User: An arginine juts from a helix of small ribosomal subunit protein bS20, from Bifidobacterium longum subsp. infantis, toward an antibody Fv. What meets it?

Target: MANIKSQKKRVLTNEKAHLRNVAVKSGLKTAIRATREAIAAGDKAAAEAAYKVAAQKLDKAAGAGVIHRNQAANRKSGLAVAINAL

Starting Fv: VH: QVQLVQSGAEVKKPGSSVKVSCKASGGNFKYYYMHWVRQAPGQGLEWMGEILPYRDTTDYNQRFKGRVTITADESTSTAYMELSSLRSEDTAVYYCARSHSPGYRARITIWGQGTLVTVSS VL: DIVMTQTPLSLSVTPGQPASISCRSSQSLENVFGETLLHWYLQKPGQSPQLLIYEVSNRASGVPDRFSGSGSGTDFTLKISRVEAEDVGVYYCMQGLQLPPTFGQGTKLEIK

Folding the sequences together gives this model.
């Protein structure tokens, strides 16, 4: 009884963590795409607004351990440089 | 149509230094990563380092142990790679190469013609 | 460093016949954003490398559709459906996931 309950809790906890990571990465992808689309459109103001959202999501994902902080910093830097090139 | 034009071939003695230039024509020079890649005779490609002129940030392949210095001059749209304490093993063709997109380092699309550096006694 | 291993290191192909080049990486090349940073270059005799395929399967501008790339994770393939004389040279895979970027050893393609 106790081993079965402990095993079920552990499985549910692992699944919950997996689903959260998938949701976080999906949100990152959407925010990054919105920023890239605004950059491609040449709309600097829209790109800056979308960048703020993407940067916050990247920092949050790094803080939660979903991505490495270097990965977040590199993506933020690349998007910022592309916006400044407008 | 960005073109990268490199300085001419050099013959150097062991222990000396070489500085290769790479002039970019067209485009927003300072916003693109400029990479340096070398190829020893009959061998494969070896990445040496990169610079993003806009942020004046560099990254180096640690196997060169500080012998490589990469710089850029925005006013002339020229990147430089200096390799010090030359050895015979440093005989190679040295390429500059530019990233595809501003701020994104990974996709290298434009290559210079290469500069042969020969190190011999 | 991520090790990139190409096979074969040399190919001799009759014109019009297919060719296939394998590239394996010592770890996955997929980043957390779902991009797989594996690229293919061709260095024709006496020339600088040129990009053929980026991010596994995307042809660079001007690259004929007889070139195709596939794979995932650590195992990647470049295919040429019908080899032409202009395809001779050395093919390199490259990973752009981590510094330093690293190349495979190269695969020399010759016409028989």
């Amino acid at each position: 009884m106790a081993n079965i309950k402990s095993q079920k809790k552990r499985v549910l906890t692992n699944e919950k963590a997996h689903l959260r990571n998938v949701a976080v990465k999906s949100g990152l992808k959407t925010a990054i795409r919105a920023t890239r689309e605004a950059i491609a459109a040449g709309d600097k103001a829209a790109a800056e607004a979308a960048y703020k959202v993407a940067a916050q999501k990247l920092d949050k994902a790094a803080g939660a351990g979903v991505i490495h902080r270097n990965q977040a910093a590199n993506r933020k830097s690349g998007l910022a440089v592309a916006i400044n090139a407008l | 149509q960005v073109q990268l034009v490199q300085s001419g071939a050099e013959v150097k003695k062991p222990g000396s230094s070489v500085k290769v230039s790479c002039k970019a024509s067209g485009g927003n020079f300072k916003y693109y990563y400029m990479h340096w890649v070398r190829q020893a005779p009959g061998q494969g490609l070896e990445w040496m380092g990169e610079i993003l002129p806009y942020r004046d940030t560099t990254d180096y392949n640690q196997r060169f142990k500080g012998r490589v210095t990469i710089t850029a001059d925005e006013s002339t749209s020229t990147a430089y790679m200096e390799l010090s304490s030359l050895r015979s093993e440093d005989t190679a063709v040295y390429y500059c190469a530019r990233s595809h997109s501003p701020g994104y380092r990974a996709r290298i699309t434009i290559w210079g013609q290469g500069t042969l550096v020969t190190v011999s006694s | 460093d991520i090790v990139m291993t190409q096979t074969p290191l040399s190919l001799s192909v009759t014109p019009g016949q297919p060719a296939s080049i394998s590239c394996r990486s010592s770890q996955s090349l997929e980043n957390v954003f779902g991009e797989t940073l594996l690229h293919w270059y061709l260095q024709k005799p006496g020339q600088s490398p040129q990009l053929l395929i980026y991010e596994v399967s995307n042809r660079a501008s001007g690259v004929p559709d007889r070139f195709s790339g596939s794979g995932s994770g650590t195992d990647f393939t470049l295919k040429i459906s019908r080899v032409e004389a202009e395809d001779v040279g050395v093919y390199y895979c490259m990973q752009g996931l981590q510094l330093p970027p690293t190349f495979g050893q190269g695969t020399k393609l010759e016409i028989k």

Advisor: All structures and binding changes here are computed, not measured. Numbering runs sequentially along each chain, with HC and LC marking the binder's heavy and light chains. That arginine, target Arg36, forms a salt bridge with LC Glu35, as does target Arg75. LC Phe33 rests on a largely hydrophobic patch, while HC loops cover the helix around target Val81.

User: Each trial builds on the parent, the best design so far. Is binding enhanced by HC methionine 34 to isoleucine?

Advisor: No, predicted binding is essentially unaltered, so the parent stays. Neither residue steadily touches the target, though HC Asn28 gains a hydrogen bond to the backbone of target Ala85.

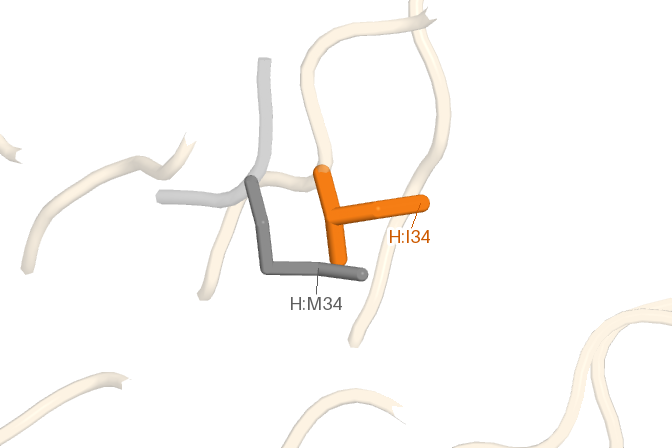
HC methionine 34 to isoleucine, old side chain gray and new orange, with no target residue (otherwise blue) near enough to draw. These views use one predicted model apiece and draw its polar contacts as dashes; some don't hold up in repeat predictions, and the text doesn't count them.

User: Does binding survive HC arginine 55 to valine intact?

Advisor: No, it is predicted to weaken sharply. Arginine hydrogen-bonds to target Ser77 and lies against Val81; with valine, no reliable pose emerges. Valine may lack the necessary reach and polarity.

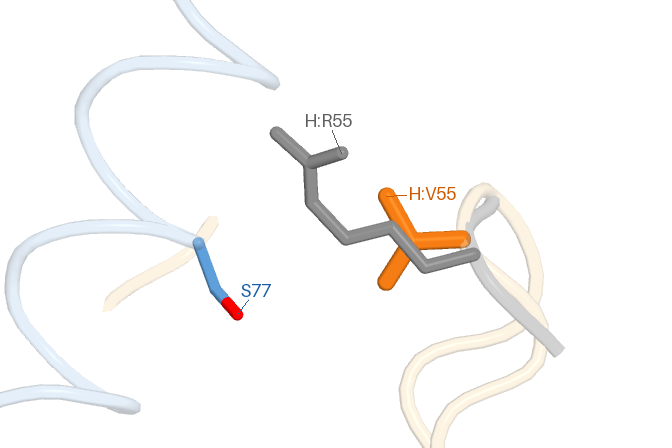
HC arginine 55 to valine near target Ser77, with the old binder overlaid on the new pose.

User: Weaker or stronger: HC histidine 100 to arginine, serine 101 to isoleucine and threonine 109 to alanine together?

Advisor: Stronger, by prediction, and this becomes the parent. None of the old residues holds a steady contact. Now Ile101 presses on target Arg36, Arg100 grazes target Ala40, and Ala109 remains uninvolved. The pose shifts: HC Tyr104 gains a hydrogen bond to target Arg36, while those to target Ser77 and Asn84 disappear. No single swap can take the credit.

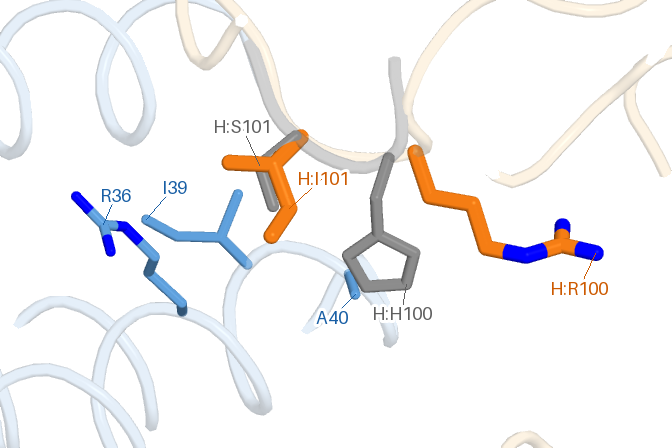
HC serine 101 to isoleucine and histidine 100 to arginine near target Arg36, Ile39 and Ala40, old binder overlaid.

User: What's LC phenylalanine 33 to tryptophan likely to do to binding?

Advisor: Likely diminish it greatly. Phenylalanine nestles among target Ile32, Leu58, Ile67, Gln71 and Arg75, whereas the variant cannot be placed with confidence. The pocket may be too tight for a double ring.

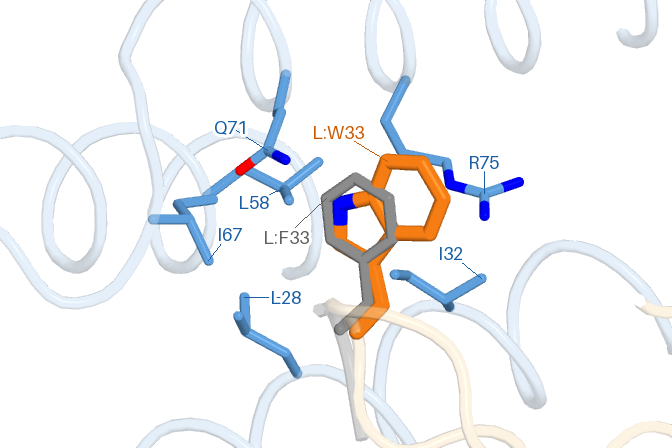
LC phenylalanine 33 to tryptophan among target Ile32, Leu58, Ile67 and Arg75.

User: In which direction does HC isoleucine 101 to tyrosine push binding?

Advisor: Downward, in the model. Tyrosine keeps the contact with target Arg36, hydrogen-bonds to its backbone, and reaches target Ile39 and Ala40. But HC Tyr104 loses its hold on Arg36, suggesting that the larger ring displaces a useful neighbour.

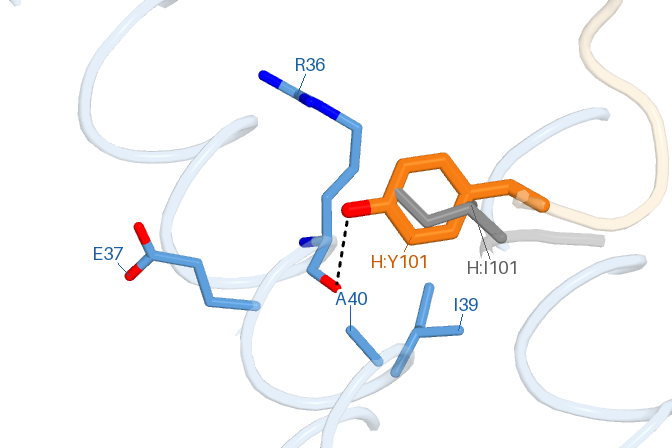
HC isoleucine 101 to tyrosine beside target Arg36, Ile39 and Ala40.

User: Claim: HC glycine 103 to valine makes a better binder than the parent. Agree or disagree?

Advisor: Agree, it is predicted to bind better, and the swap is kept. Glycine has no steady contact, while valine meets target Val81, plausibly burying more hydrophobic surface.

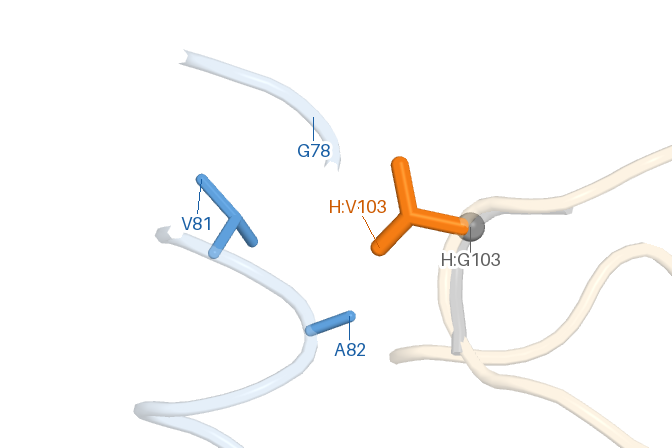
HC glycine 103 to valine beside target Gly78, Val81 and Ala82.

User: Is binding enhanced by HC tyrosine 104 to tryptophan?

Advisor: No, computed binding is essentially unaltered, and tyrosine stays. Tryptophan lies against target Arg36 and adds Arg75, but forfeits the hydrogen bond to Arg36. Elsewhere, one salt bridge forms and another breaks, so the changes may cancel.

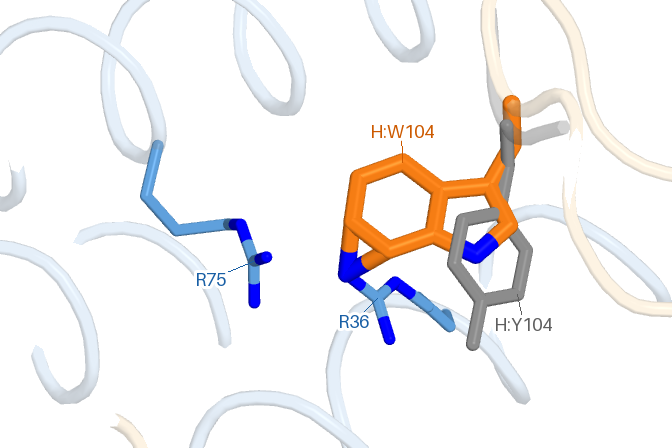
HC tyrosine 104 to tryptophan beside target Arg36 and Arg75.

User: Does binding survive HC isoleucine 101 to threonine, valine 103 to tyrosine and tyrosine 104 to phenylalanine intact?

Advisor: No, modelled binding weakens. Thr101 trades target Arg36 for Ile39 and Ala40, and Tyr103 adds target Gly78. Phe104 spreads toward target Leu79 and Ala82 but cannot hydrogen-bond to Arg36. HC Arg107 also leaves target Glu37 for the like-charged Arg36. These polar costs may outweigh the broader packing, though the blame cannot be assigned to one swap.

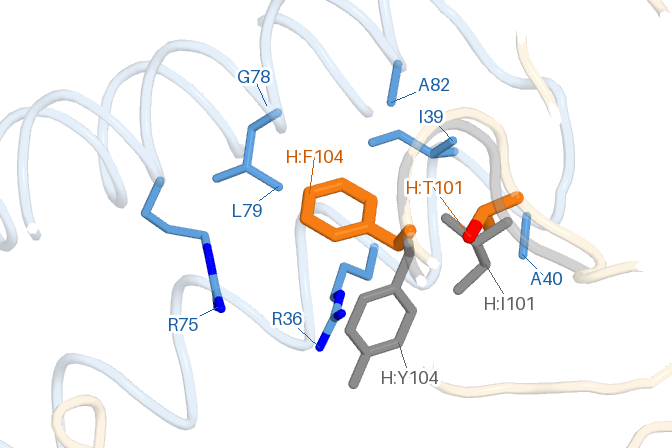
HC tyrosine 104 to phenylalanine and isoleucine 101 to threonine near target Arg36, Ile39, Arg75 and Leu79.

User: Weaker or stronger: the binder with HC tyrosine 31 to phenylalanine?

Advisor: Neither, by prediction, so the parent stands. Both rings cover target Val81 and Ala85, which suggests the hydroxyl matters little.

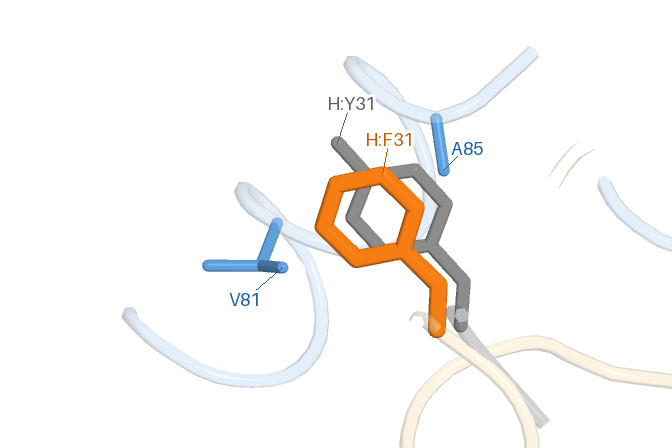
HC tyrosine 31 to phenylalanine beside target Val81 and Ala85.

User: What's LC phenylalanine 33 to glutamate likely to do?

Advisor: Likely diminish binding. Glutamate touches target Leu28 and Ile32 and pairs with Arg75, but LC Glu35 loses its own bridge to that arginine. Contacts with target Leu58 and Ile67 vanish too, as does a backbone hydrogen bond to Lys29. Charge seems a poor substitute for filling this pocket.

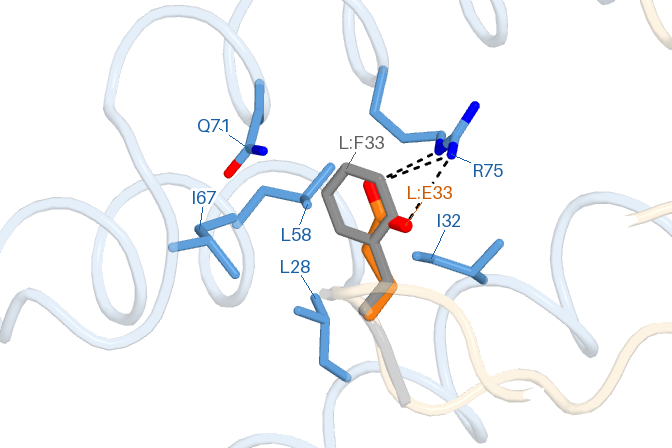
LC phenylalanine 33 to glutamate among target Leu28, Ile32, Leu58 and Arg75.

User: In which direction does LC asparagine 58 to threonine push binding?

Advisor: Steeply downward, in the prediction. Asparagine only brushes target Arg33, yet the variant finds no convincing pose. The contacts don't explain this.

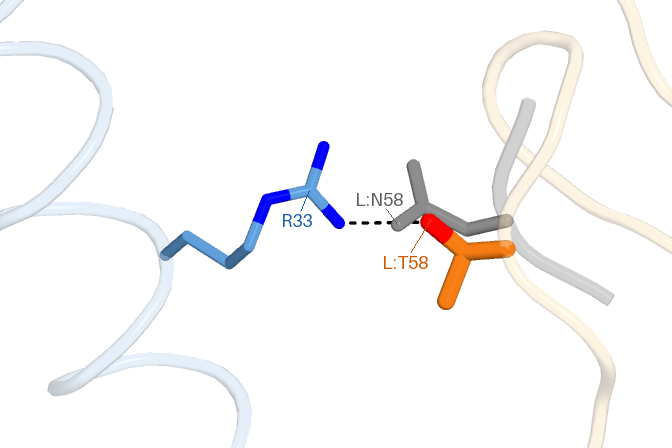
LC asparagine 58 to threonine near target Arg33.

User: Claim: HC isoleucine 101 to glutamate, with LC glycine 34 to tryptophan and LC asparagine 58 to tryptophan, beats the parent. Agree or disagree?

Advisor: Disagree; predicted binding is about equal, so none is kept. Glu101 adds a salt bridge to target Arg36. Where the old LC residues made glancing contact, Trp34 lies on target Lys25, Val66 and Ile67, and Trp58 on target Arg33. Losing the HC Tyr104 hydrogen bond and HC Arg107 salt bridge may offset these gains.

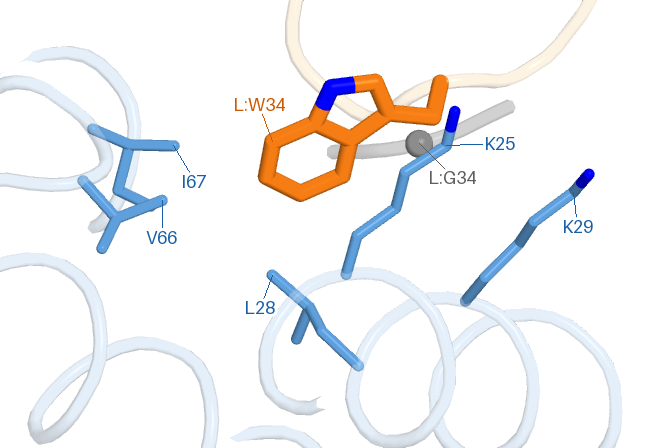
LC glycine 34 to tryptophan near target Lys25, Val66 and Ile67.

User: Is binding enhanced by LC glutamate 35 to tryptophan?

Advisor: No, it is predicted to be greatly diminished. Glutamate bridges target Arg36 and Arg75, and with tryptophan no dependable pose remains. A bulky neutral ring presumably leaves those charges poorly compensated.

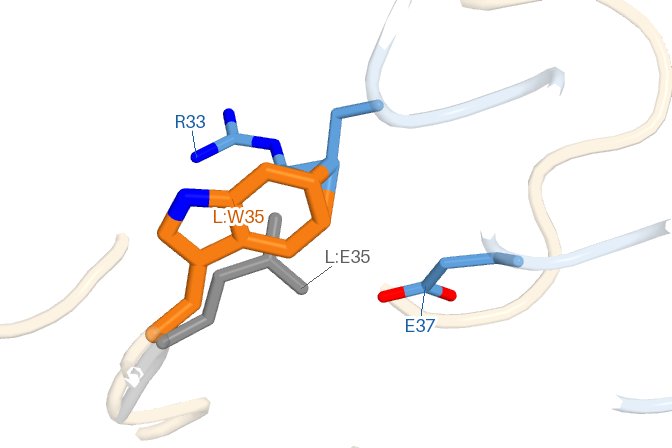
LC glutamate 35 to tryptophan with target Arg33 and Glu37, old binder overlaid on the new pose.

User: Does binding survive HC leucine 52 to phenylalanine intact?

Advisor: Yes, and it improves slightly in the model, making this the parent. Neither residue steadily contacts the target, so the effect is probably indirect: HC Val103 gains target Gly78 and Ala82, although HC Arg107 loses its bridge to target Glu37.

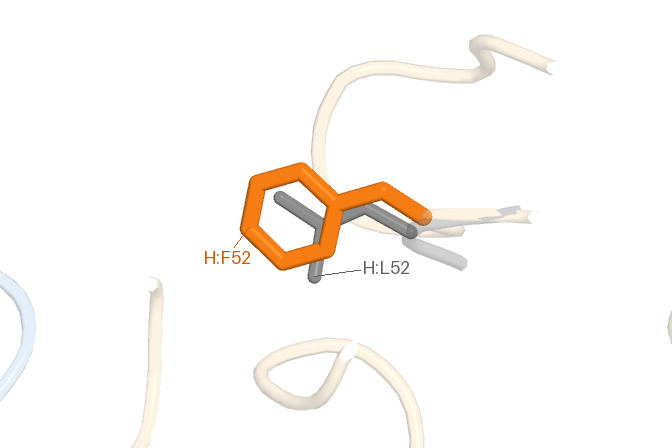
HC leucine 52 to phenylalanine, with no target residue near enough to draw.

User: Weaker or stronger: HC isoleucine 101 to threonine alone?

Advisor: Far weaker, by prediction. Isoleucine rests on target Arg36 and Ala40, while the variant has no trustworthy placement. Smaller, more polar threonine may cover that surface poorly.

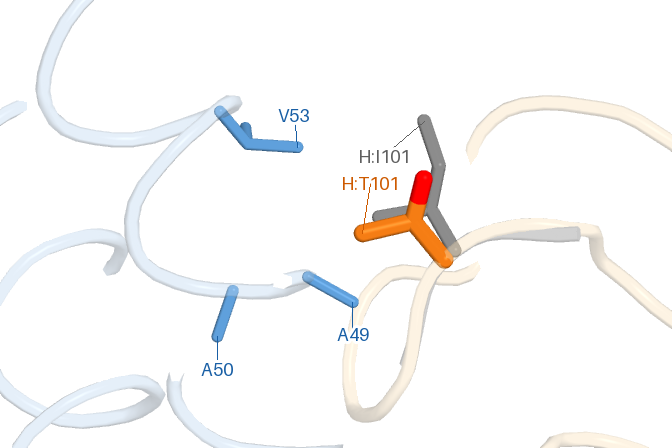
HC isoleucine 101 to threonine with target Ala49, Ala50 and Val53, old binder overlaid on the new pose.

User: Which design comes out best?

Advisor: The one carrying HC Phe52, Arg100, Ile101, Val103 and Ala109. It is predicted to bind far better than the start, with moderate confidence in its interface.

Final Fv: VH: QVQLVQSGAEVKKPGSSVKVSCKASGGNFKYYYMHWVRQAPGQGLEWMGEIFPYRDTTDYNQRFKGRVTITADESTSTAYMELSSLRSEDTAVYYCARSRIPVYRARIAIWGQGTLVTVSS VL: DIVMTQTPLSLSVTPGQPASISCRSSQSLENVFGETLLHWYLQKPGQSPQLLIYEVSNRASGVPDRFSGSGSGTDFTLKISRVEAEDVGVYYCMQGLQLPPTFGQGTKLEIK

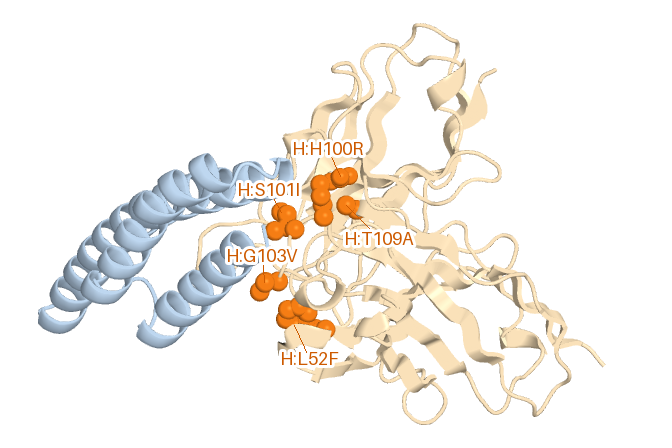
The final complex, target pale blue and binder pale orange, with changed side chains as orange spheres.

User: What does this target want from a binder?

Advisor: The predictions favor an acidic side chain at LC 35, between target Arg36 and Arg75, and a phenylalanine-sized hydrophobe at LC 33, against target Ile32, Leu58 and Ile67. They favor medium-sized hydrophobes in the third HC loop, Ile101 on target Arg36 and Ala40 and Val103 on target Val81, with aromatic rings at HC 31 and 104.

They also favor keeping HC Arg55, and avoiding tryptophan at LC 33 or 35, glutamate at LC 33, threonine at LC 58, and threonine or tyrosine at HC 101. Extra bulk seems to earn little when it disturbs the existing contacts around target Arg36.